The target was the toxin CcdB from an unclassified Polynucleobacter.

Target sequence: MARFSIYENTGEHAKNTPFLVDVQTDLLSGLDTRMVIPLRKASLYKKIKLPQDLIPIFSIKGDEFALETPKMAAVPRKILKKEIGSLKSQQHQIITAIDRLFHGF

Starting minibinder sequence: SNSYSPDKKELLEKYALYITLIDDYVERRLEKKGITDREEIRRVVRAAAGKLAKRGATEEEIEQVVDFLFDAIMNS

Nothing here was measured in a lab: every structure and outcome was a computational prediction.

The first trial made the substitutions L21I and F68G. The binder's Leu21, on helix 1, lay against the target's Phe102 and Phe105, and its Phe68, on helix 3, met target Leu28. The pair was predicted to be severely damaging, and the starting design stayed in place. No reliable binding position emerged. Glycine removes the ring and can loosen a helix, while isoleucine branches closer to the backbone than leucine, so either could have contributed.

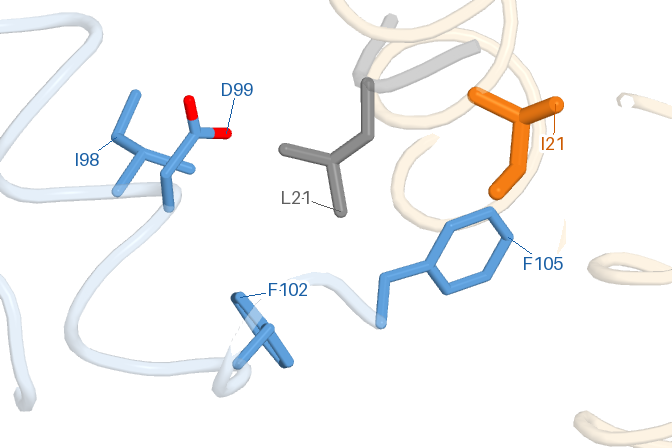
L21I laid onto the earlier pose near target Phe102 and Phe105, with the old side chain in gray, the new one in orange and target residues in blue. Each close-up shows one of several predicted models, with close polar atoms joined by dashes; some don't hold up in repeat predictions, and the text doesn't count them.

Next came Y18F and D23L, both on helix 1. The binder's Tyr18 touched target Phe105, while its Asp23 sat against target Thr25 and Leu27, hydrogen bonding to the threonine. Computed binding went down, and the pair was dropped. Phe18 reached target Phe102 as well as Phe105, and Leu23 kept the same neighbors without the hydrogen bond. The added nonpolar contact may not have repaid the loss of polar groups.

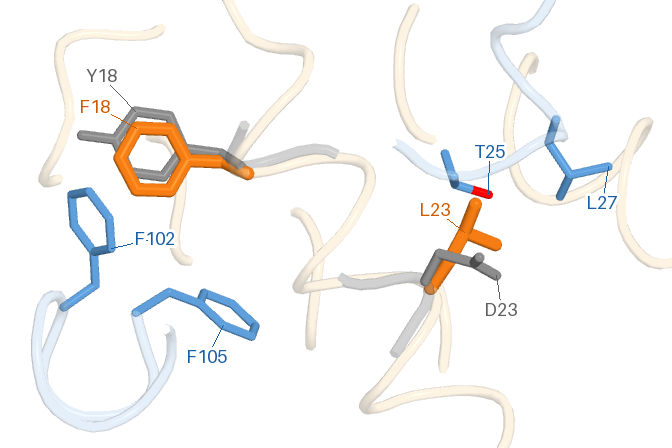
D23L and Y18F beside target Thr25, Leu27, Phe102 and Phe105.

The third trial combined Y4N and R28A. Tyr4, in the binder's opening loop, rested on target Gly30 and Leu31, and Arg28, on helix 1, formed a salt bridge with target Asp99. Predicted binding was essentially unchanged, and neither substitution was kept. Both new residues lacked a lasting contact, though binder Glu13 gained a hydrogen bond to the backbone of target Asp32. The old contacts were apparently dispensable, or their loss was offset.

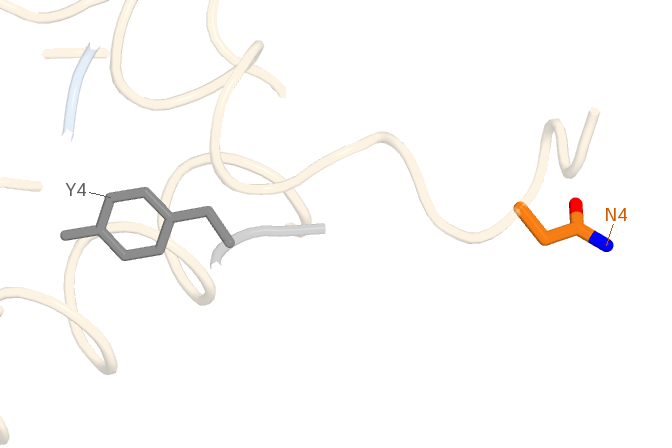
Y4N with the old binder laid onto the new pose and no target residue near enough to draw.

Y4W and L21M revisited the binder's loop tyrosine, beside target Gly30 and Leu31, and its leucine against target Phe102 and Phe105. Predicted binding improved, making this the best design so far. Trp4 kept the tyrosine's partners and added target Leu28, while Met21 extended to target Ile98 and Gly104. A broader ring and a longer, flexible chain probably covered these hydrophobic patches more fully, though their contributions could not be separated.

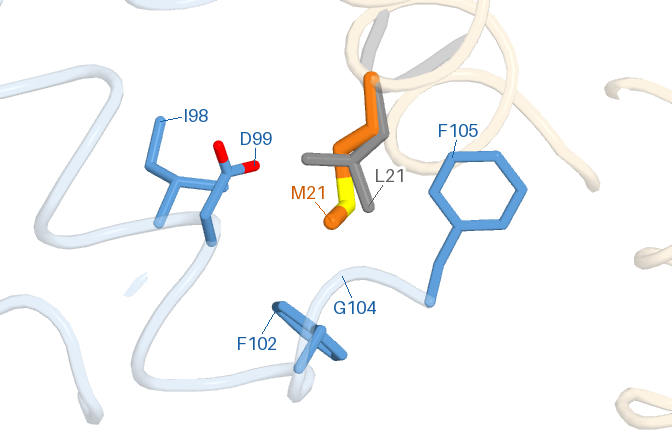
L21M among target Ile98, Phe102, Gly104 and Phe105.

With Trp4 and Met21 carried forward, K9E and A16E put acidic groups on helix 1. The binder's Lys9 touched target Leu31 and paired with Asp32, and its Ala16 only grazed target Gln24, Leu28, Leu31 and Met35. Computed binding fell sharply. The variant could not be placed with confidence. Glu9 may have been repelled by the target's aspartate, and Glu16 may have forced a charge into a tight, largely nonpolar space.

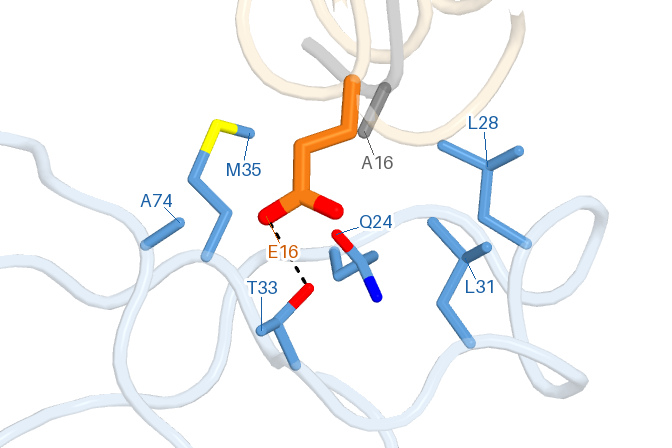
A16E with target Gln24, Leu28, Leu31 and Met35.

The sixth trial tested E13D and I19K on the same helix. Binder Glu13 lay on target Leu31, near the like charge of Asp32, and binder Ile19 pressed against target Leu28. The result was expected to be a much weaker binder. With no dependable model of the complex, the cause was uncertain, but a lysine facing leucine is a poor match, and aspartate suits a helix less well than glutamate.

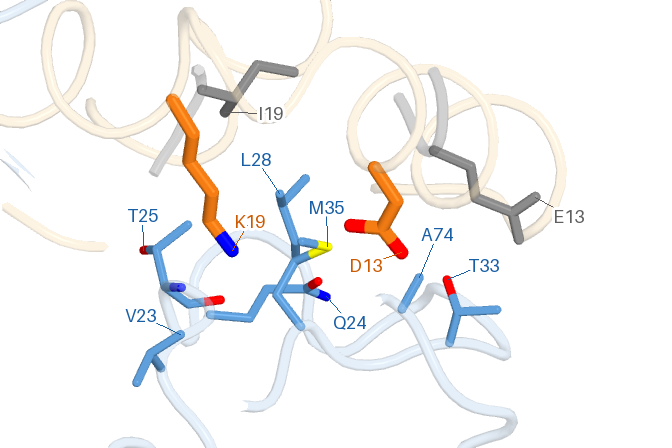
E13D and I19K laid onto the earlier pose near target Gln24, Leu28, Thr33 and Met35.

W4R and E13W replaced the binder's tryptophan, spread over target Leu28, Gly30 and Leu31, and its glutamate beside target Leu31 and Asp32. Predicted binding was greatly reduced. Arg4 held no consistent contact, and Trp13 only skimmed target Leu31 and Thr33. Cover over this target loop seemed to have thinned, although position 4 had lost its contacts in the third trial without a net cost.

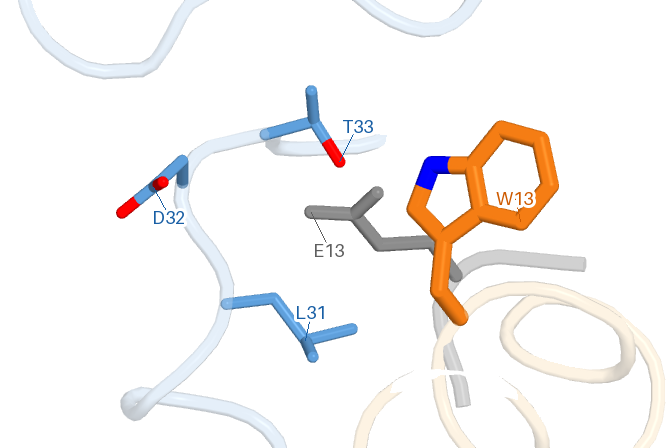
E13W beside target Leu31, Asp32 and Thr33.

The eighth trial introduced K9N and E13Y. Both original binder residues touched target Leu31, and the lysine also made the salt bridge to target Asp32. This combination was predicted to be highly damaging. No convincing bound arrangement was found. Any benefit from removing the glutamate's negative charge was perhaps outweighed by the missing salt bridge or a poorly fitting ring.

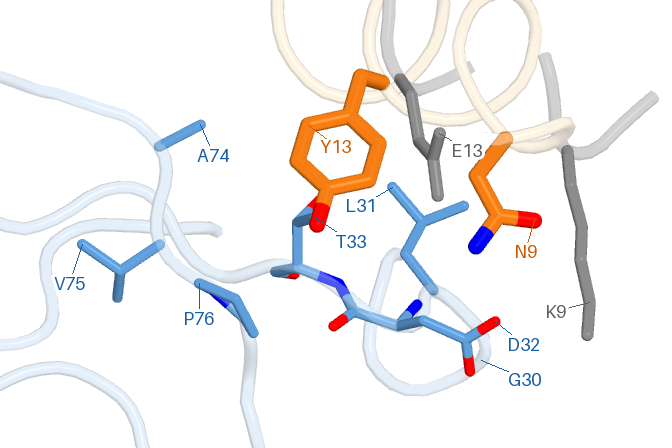
E13Y and K9N laid onto the earlier pose around target Gly30, Leu31, Asp32 and Thr33.

W4F and M21T put smaller side chains where binder Trp4 met target Leu28, Gly30 and Leu31, and where binder Met21 met target Ile98, Phe102, Gly104 and Phe105. Computed binding dropped steeply. Phe4 no longer reached the target's Leu28, and Thr21 retained only Phe105. Together with the fourth trial, this suggested that reach mattered at one or both positions.

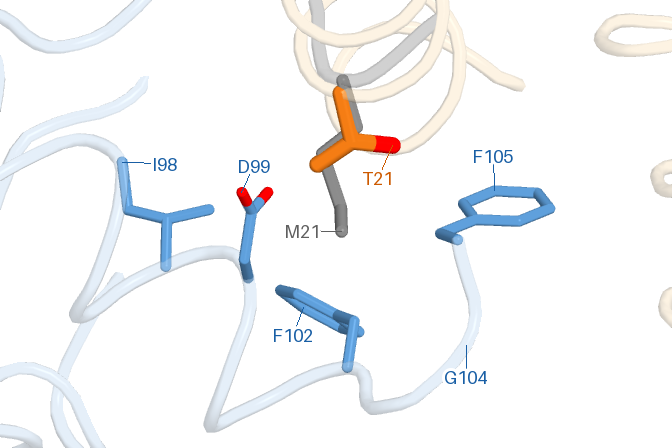
M21T with target Ile98, Phe102, Gly104 and Phe105.

The tenth trial made I19Q and D23P, changing the binder's isoleucine on target Leu28 and its aspartate at target Thr25 and Leu27. The variant was expected to bind far more weakly. The binder shifted: Gln19 hydrogen bonded to target Gln24 and, backbone to backbone, to Thr25, while Pro23 touched only that threonine and Trp4 lost its hold. Proline probably distorted helix 1, and glutamine gave up a hydrophobic match, so new hydrogen bonds were no guarantee of a better fit.

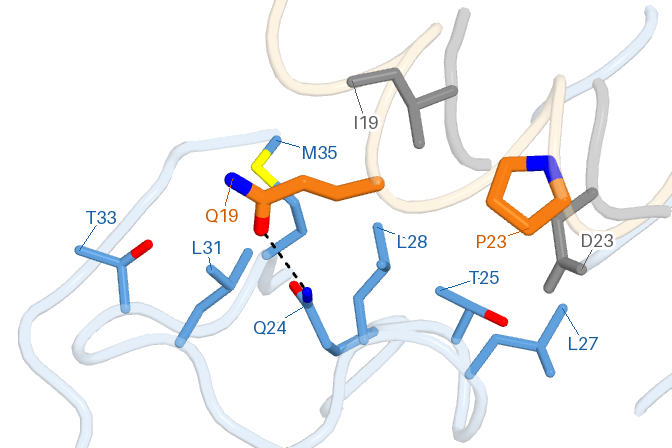
I19Q and D23P near target Gln24, Thr25 and Leu28, with the old binder laid onto the new pose.

K9E then returned alongside F68I. Binder Lys9 still contacted target Leu31 and Asp32, and binder Phe68 lay across target Leu27 and Leu28. Predicted binding was again much reduced. Glu9 merely brushed the target's Leu31, and Ile68 made no stable contact. Reversing the charge and shortening the hydrophobic side chain were both plausible causes.

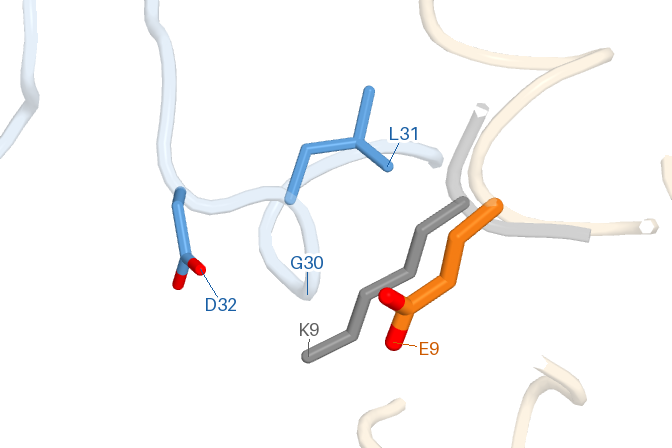
K9E beside target Gly30, Leu31 and Asp32.

The twelfth trial paired R55M with F68N. Arg55, on the binder's helix 2, made only glancing contact with target Phe102 and Phe105, while Phe68 covered target Leu27 and Leu28. Computed binding went down, so the fourth trial's variant remained the best design so far. Met55 settled against the target's Phe105, but Asn68 scarcely reached Leu28. A small polar amide was probably a poor substitute for a ring facing leucines.

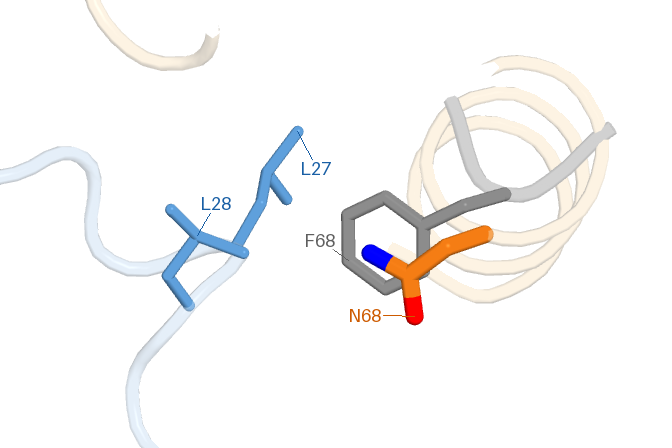
F68N next to target Leu27 and Leu28.

D23Y and D24N changed adjacent acids on helix 1. Asp23 touched target Leu27 and hydrogen bonded to Thr25, while the binder's Asp24 touched target Ile95 and formed a salt bridge with Arg3. The pair was predicted to be advantageous and was carried forward. Tyr23 lay on target Leu27, and Asn24 hydrogen bonded to the backbone of target Ile95 and contacted Ile98. Binder Thr20 traded target Gln24 and Thr25 for Met72, and binder Met21 gained target Leu101. Shedding charge may have let the helix settle onto this nonpolar surface, though neither substitution was tested alone.

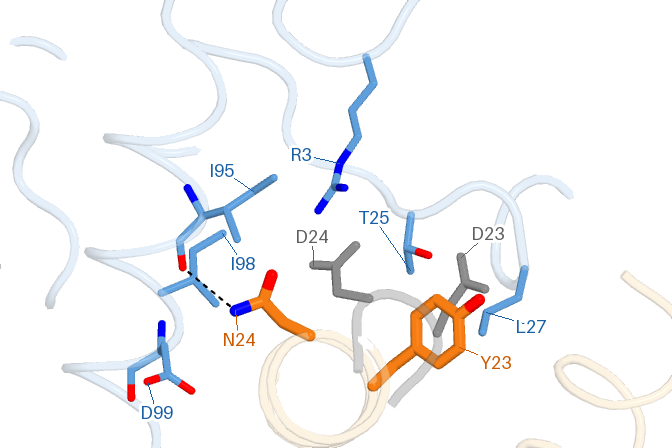
D23Y and D24N with target Arg3, Thr25, Leu27, Ile95 and Ile98.

On that design, R28W and K54F exchanged positive charges for aromatic rings. Binder Arg28 lay against target Ile95 and paired with Asp99, and Lys54, on binder helix 2, lightly touched target Phe105. The substitutions were predicted to be strongly damaging. The variant had no trustworthy placement. Since alanine had been tolerated at position 28 in the starting design, added bulk was perhaps a likelier cause than the lost salt bridge alone.

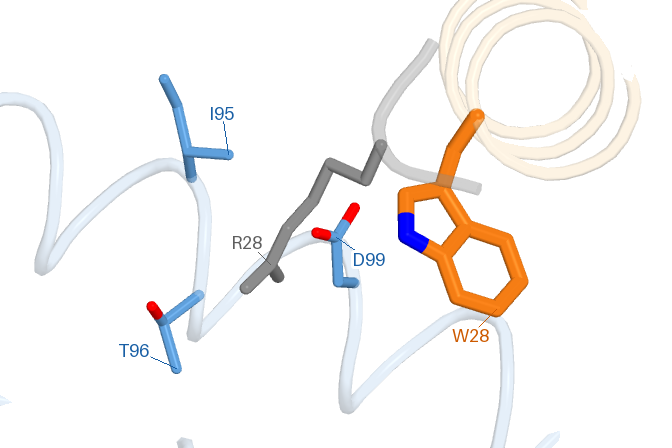
R28W near target Ile95, Thr96 and Asp99.

The fifteenth trial made A47S and R55K on helix 2. Ala47 had no persistent partner, and Arg55 by now rested on target Phe105. The pair was predicted to be tolerated, with no clear gain, and was not kept. Ser47 stayed out of contact, and Lys55 took over the arginine's place, as might be expected of another long, positive side chain. Binder Lys51 lost a hydrogen bond to the backbone of target Phe102.

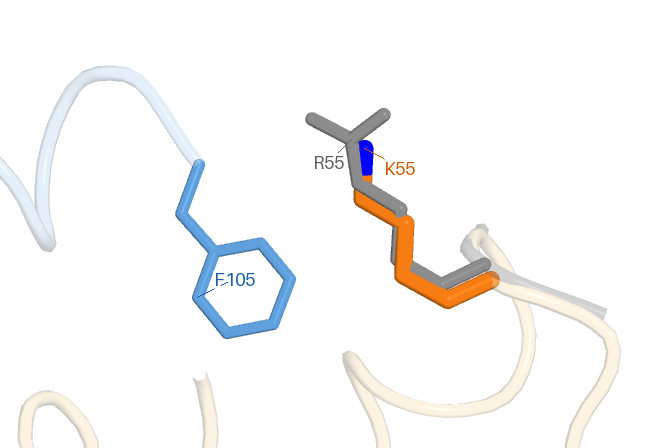
R55K beside target Phe105.

K9M and L12V altered the start of helix 1, where Lys9 met target Leu31 and Asp32, and Leu12 touched target Leu28. Computed binding went down substantially. Met9 lost the salt bridge and hardly met the target's Leu31, although Val12 touched both target leucines. Every variant that replaced Lys9 had fared much worse, which pointed to a role for its charge, but each also carried another substitution.

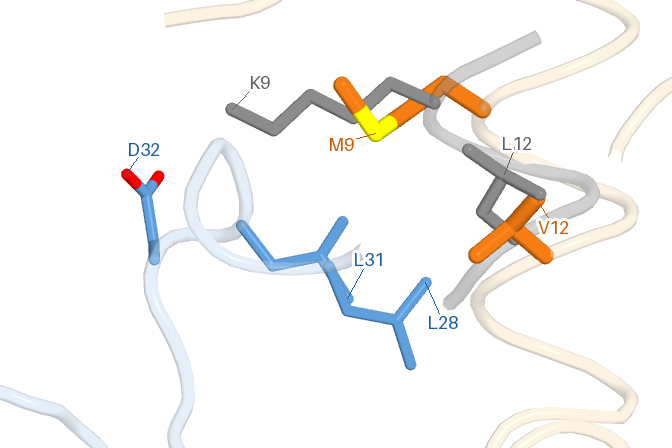
L12V and K9M with target Leu28, Leu31 and Asp32.

R55K was then tried with K8F. The binder's Lys8, on helix 1, had no regular contact with the target, and its Arg55 lay on target Phe105. Predicted binding improved, and both substitutions were kept. Phe8 found no lasting partner, Lys55 stayed on the same phenylalanine, and some contacts with target Phe102 and His103 disappeared. R55K had made little difference alongside A47S, hinting that K8F mattered, but the contacts did not explain the gain.

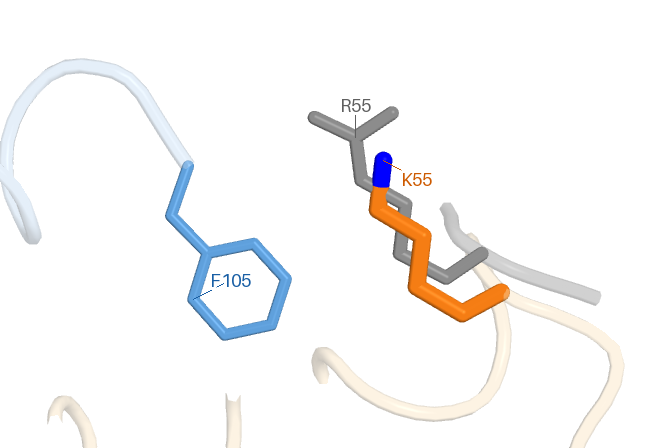
R55K and the neighboring target residue Phe105.

That variant was the best design overall. It carried Y4W, K8F, L21M, D23Y, D24N and R55K, had a confidently modelled interface, and was expected to be a much stronger binder than the starting design.

Final sequence: SNSWSPDFKELLEKYALYITMIYNYVERRLEKKGITDREEIRRVVRAAAGKLAKKGATEEEIEQVVDFLFDAIMNS

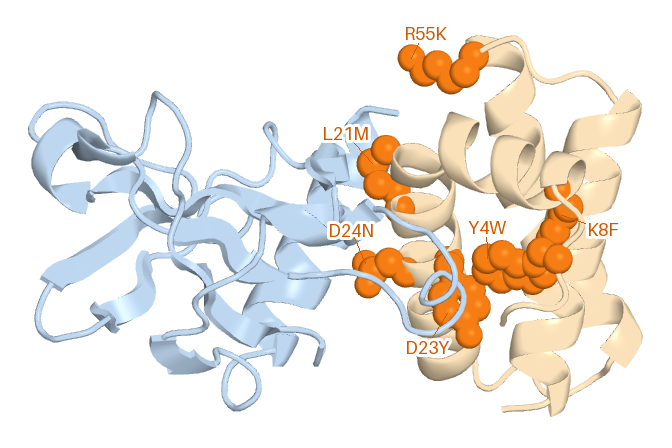
The whole final complex, with the target in pale blue, the binder in pale orange and side chains that differ from the start as orange spheres.

The predictions favored a binder that covered two hydrophobic regions of CcdB. At the target loop bearing Leu27, Leu28 and Leu31, that meant aromatic rings at binder positions 4, 23 and 68, supported by aliphatic Leu12 and Ile19. Around the target's Leu101, Phe102 and Phe105, it meant a long, flexible nonpolar residue such as methionine at binder position 21, surrounded by Tyr18, Ile22, Tyr25 and the long lysine side chains of helix 2. Between these regions, binder Leu17 and Thr20 met target Met72.

Among polar residues, the predictions favored lysine at binder position 9, opposite target Asp32, and a neutral amide at 24 that could bond to the backbone of target Ile95. The salt bridge from binder Arg28 to target Asp99 appeared less essential. They disfavored variants with new charges at binder positions 16 or 19, smaller side chains at 68, isoleucine or threonine at 21, proline within helix 1, or bulky rings at 13 or at 28 and 54. Because the substitutions always came in pairs, these single-position preferences remained inferences.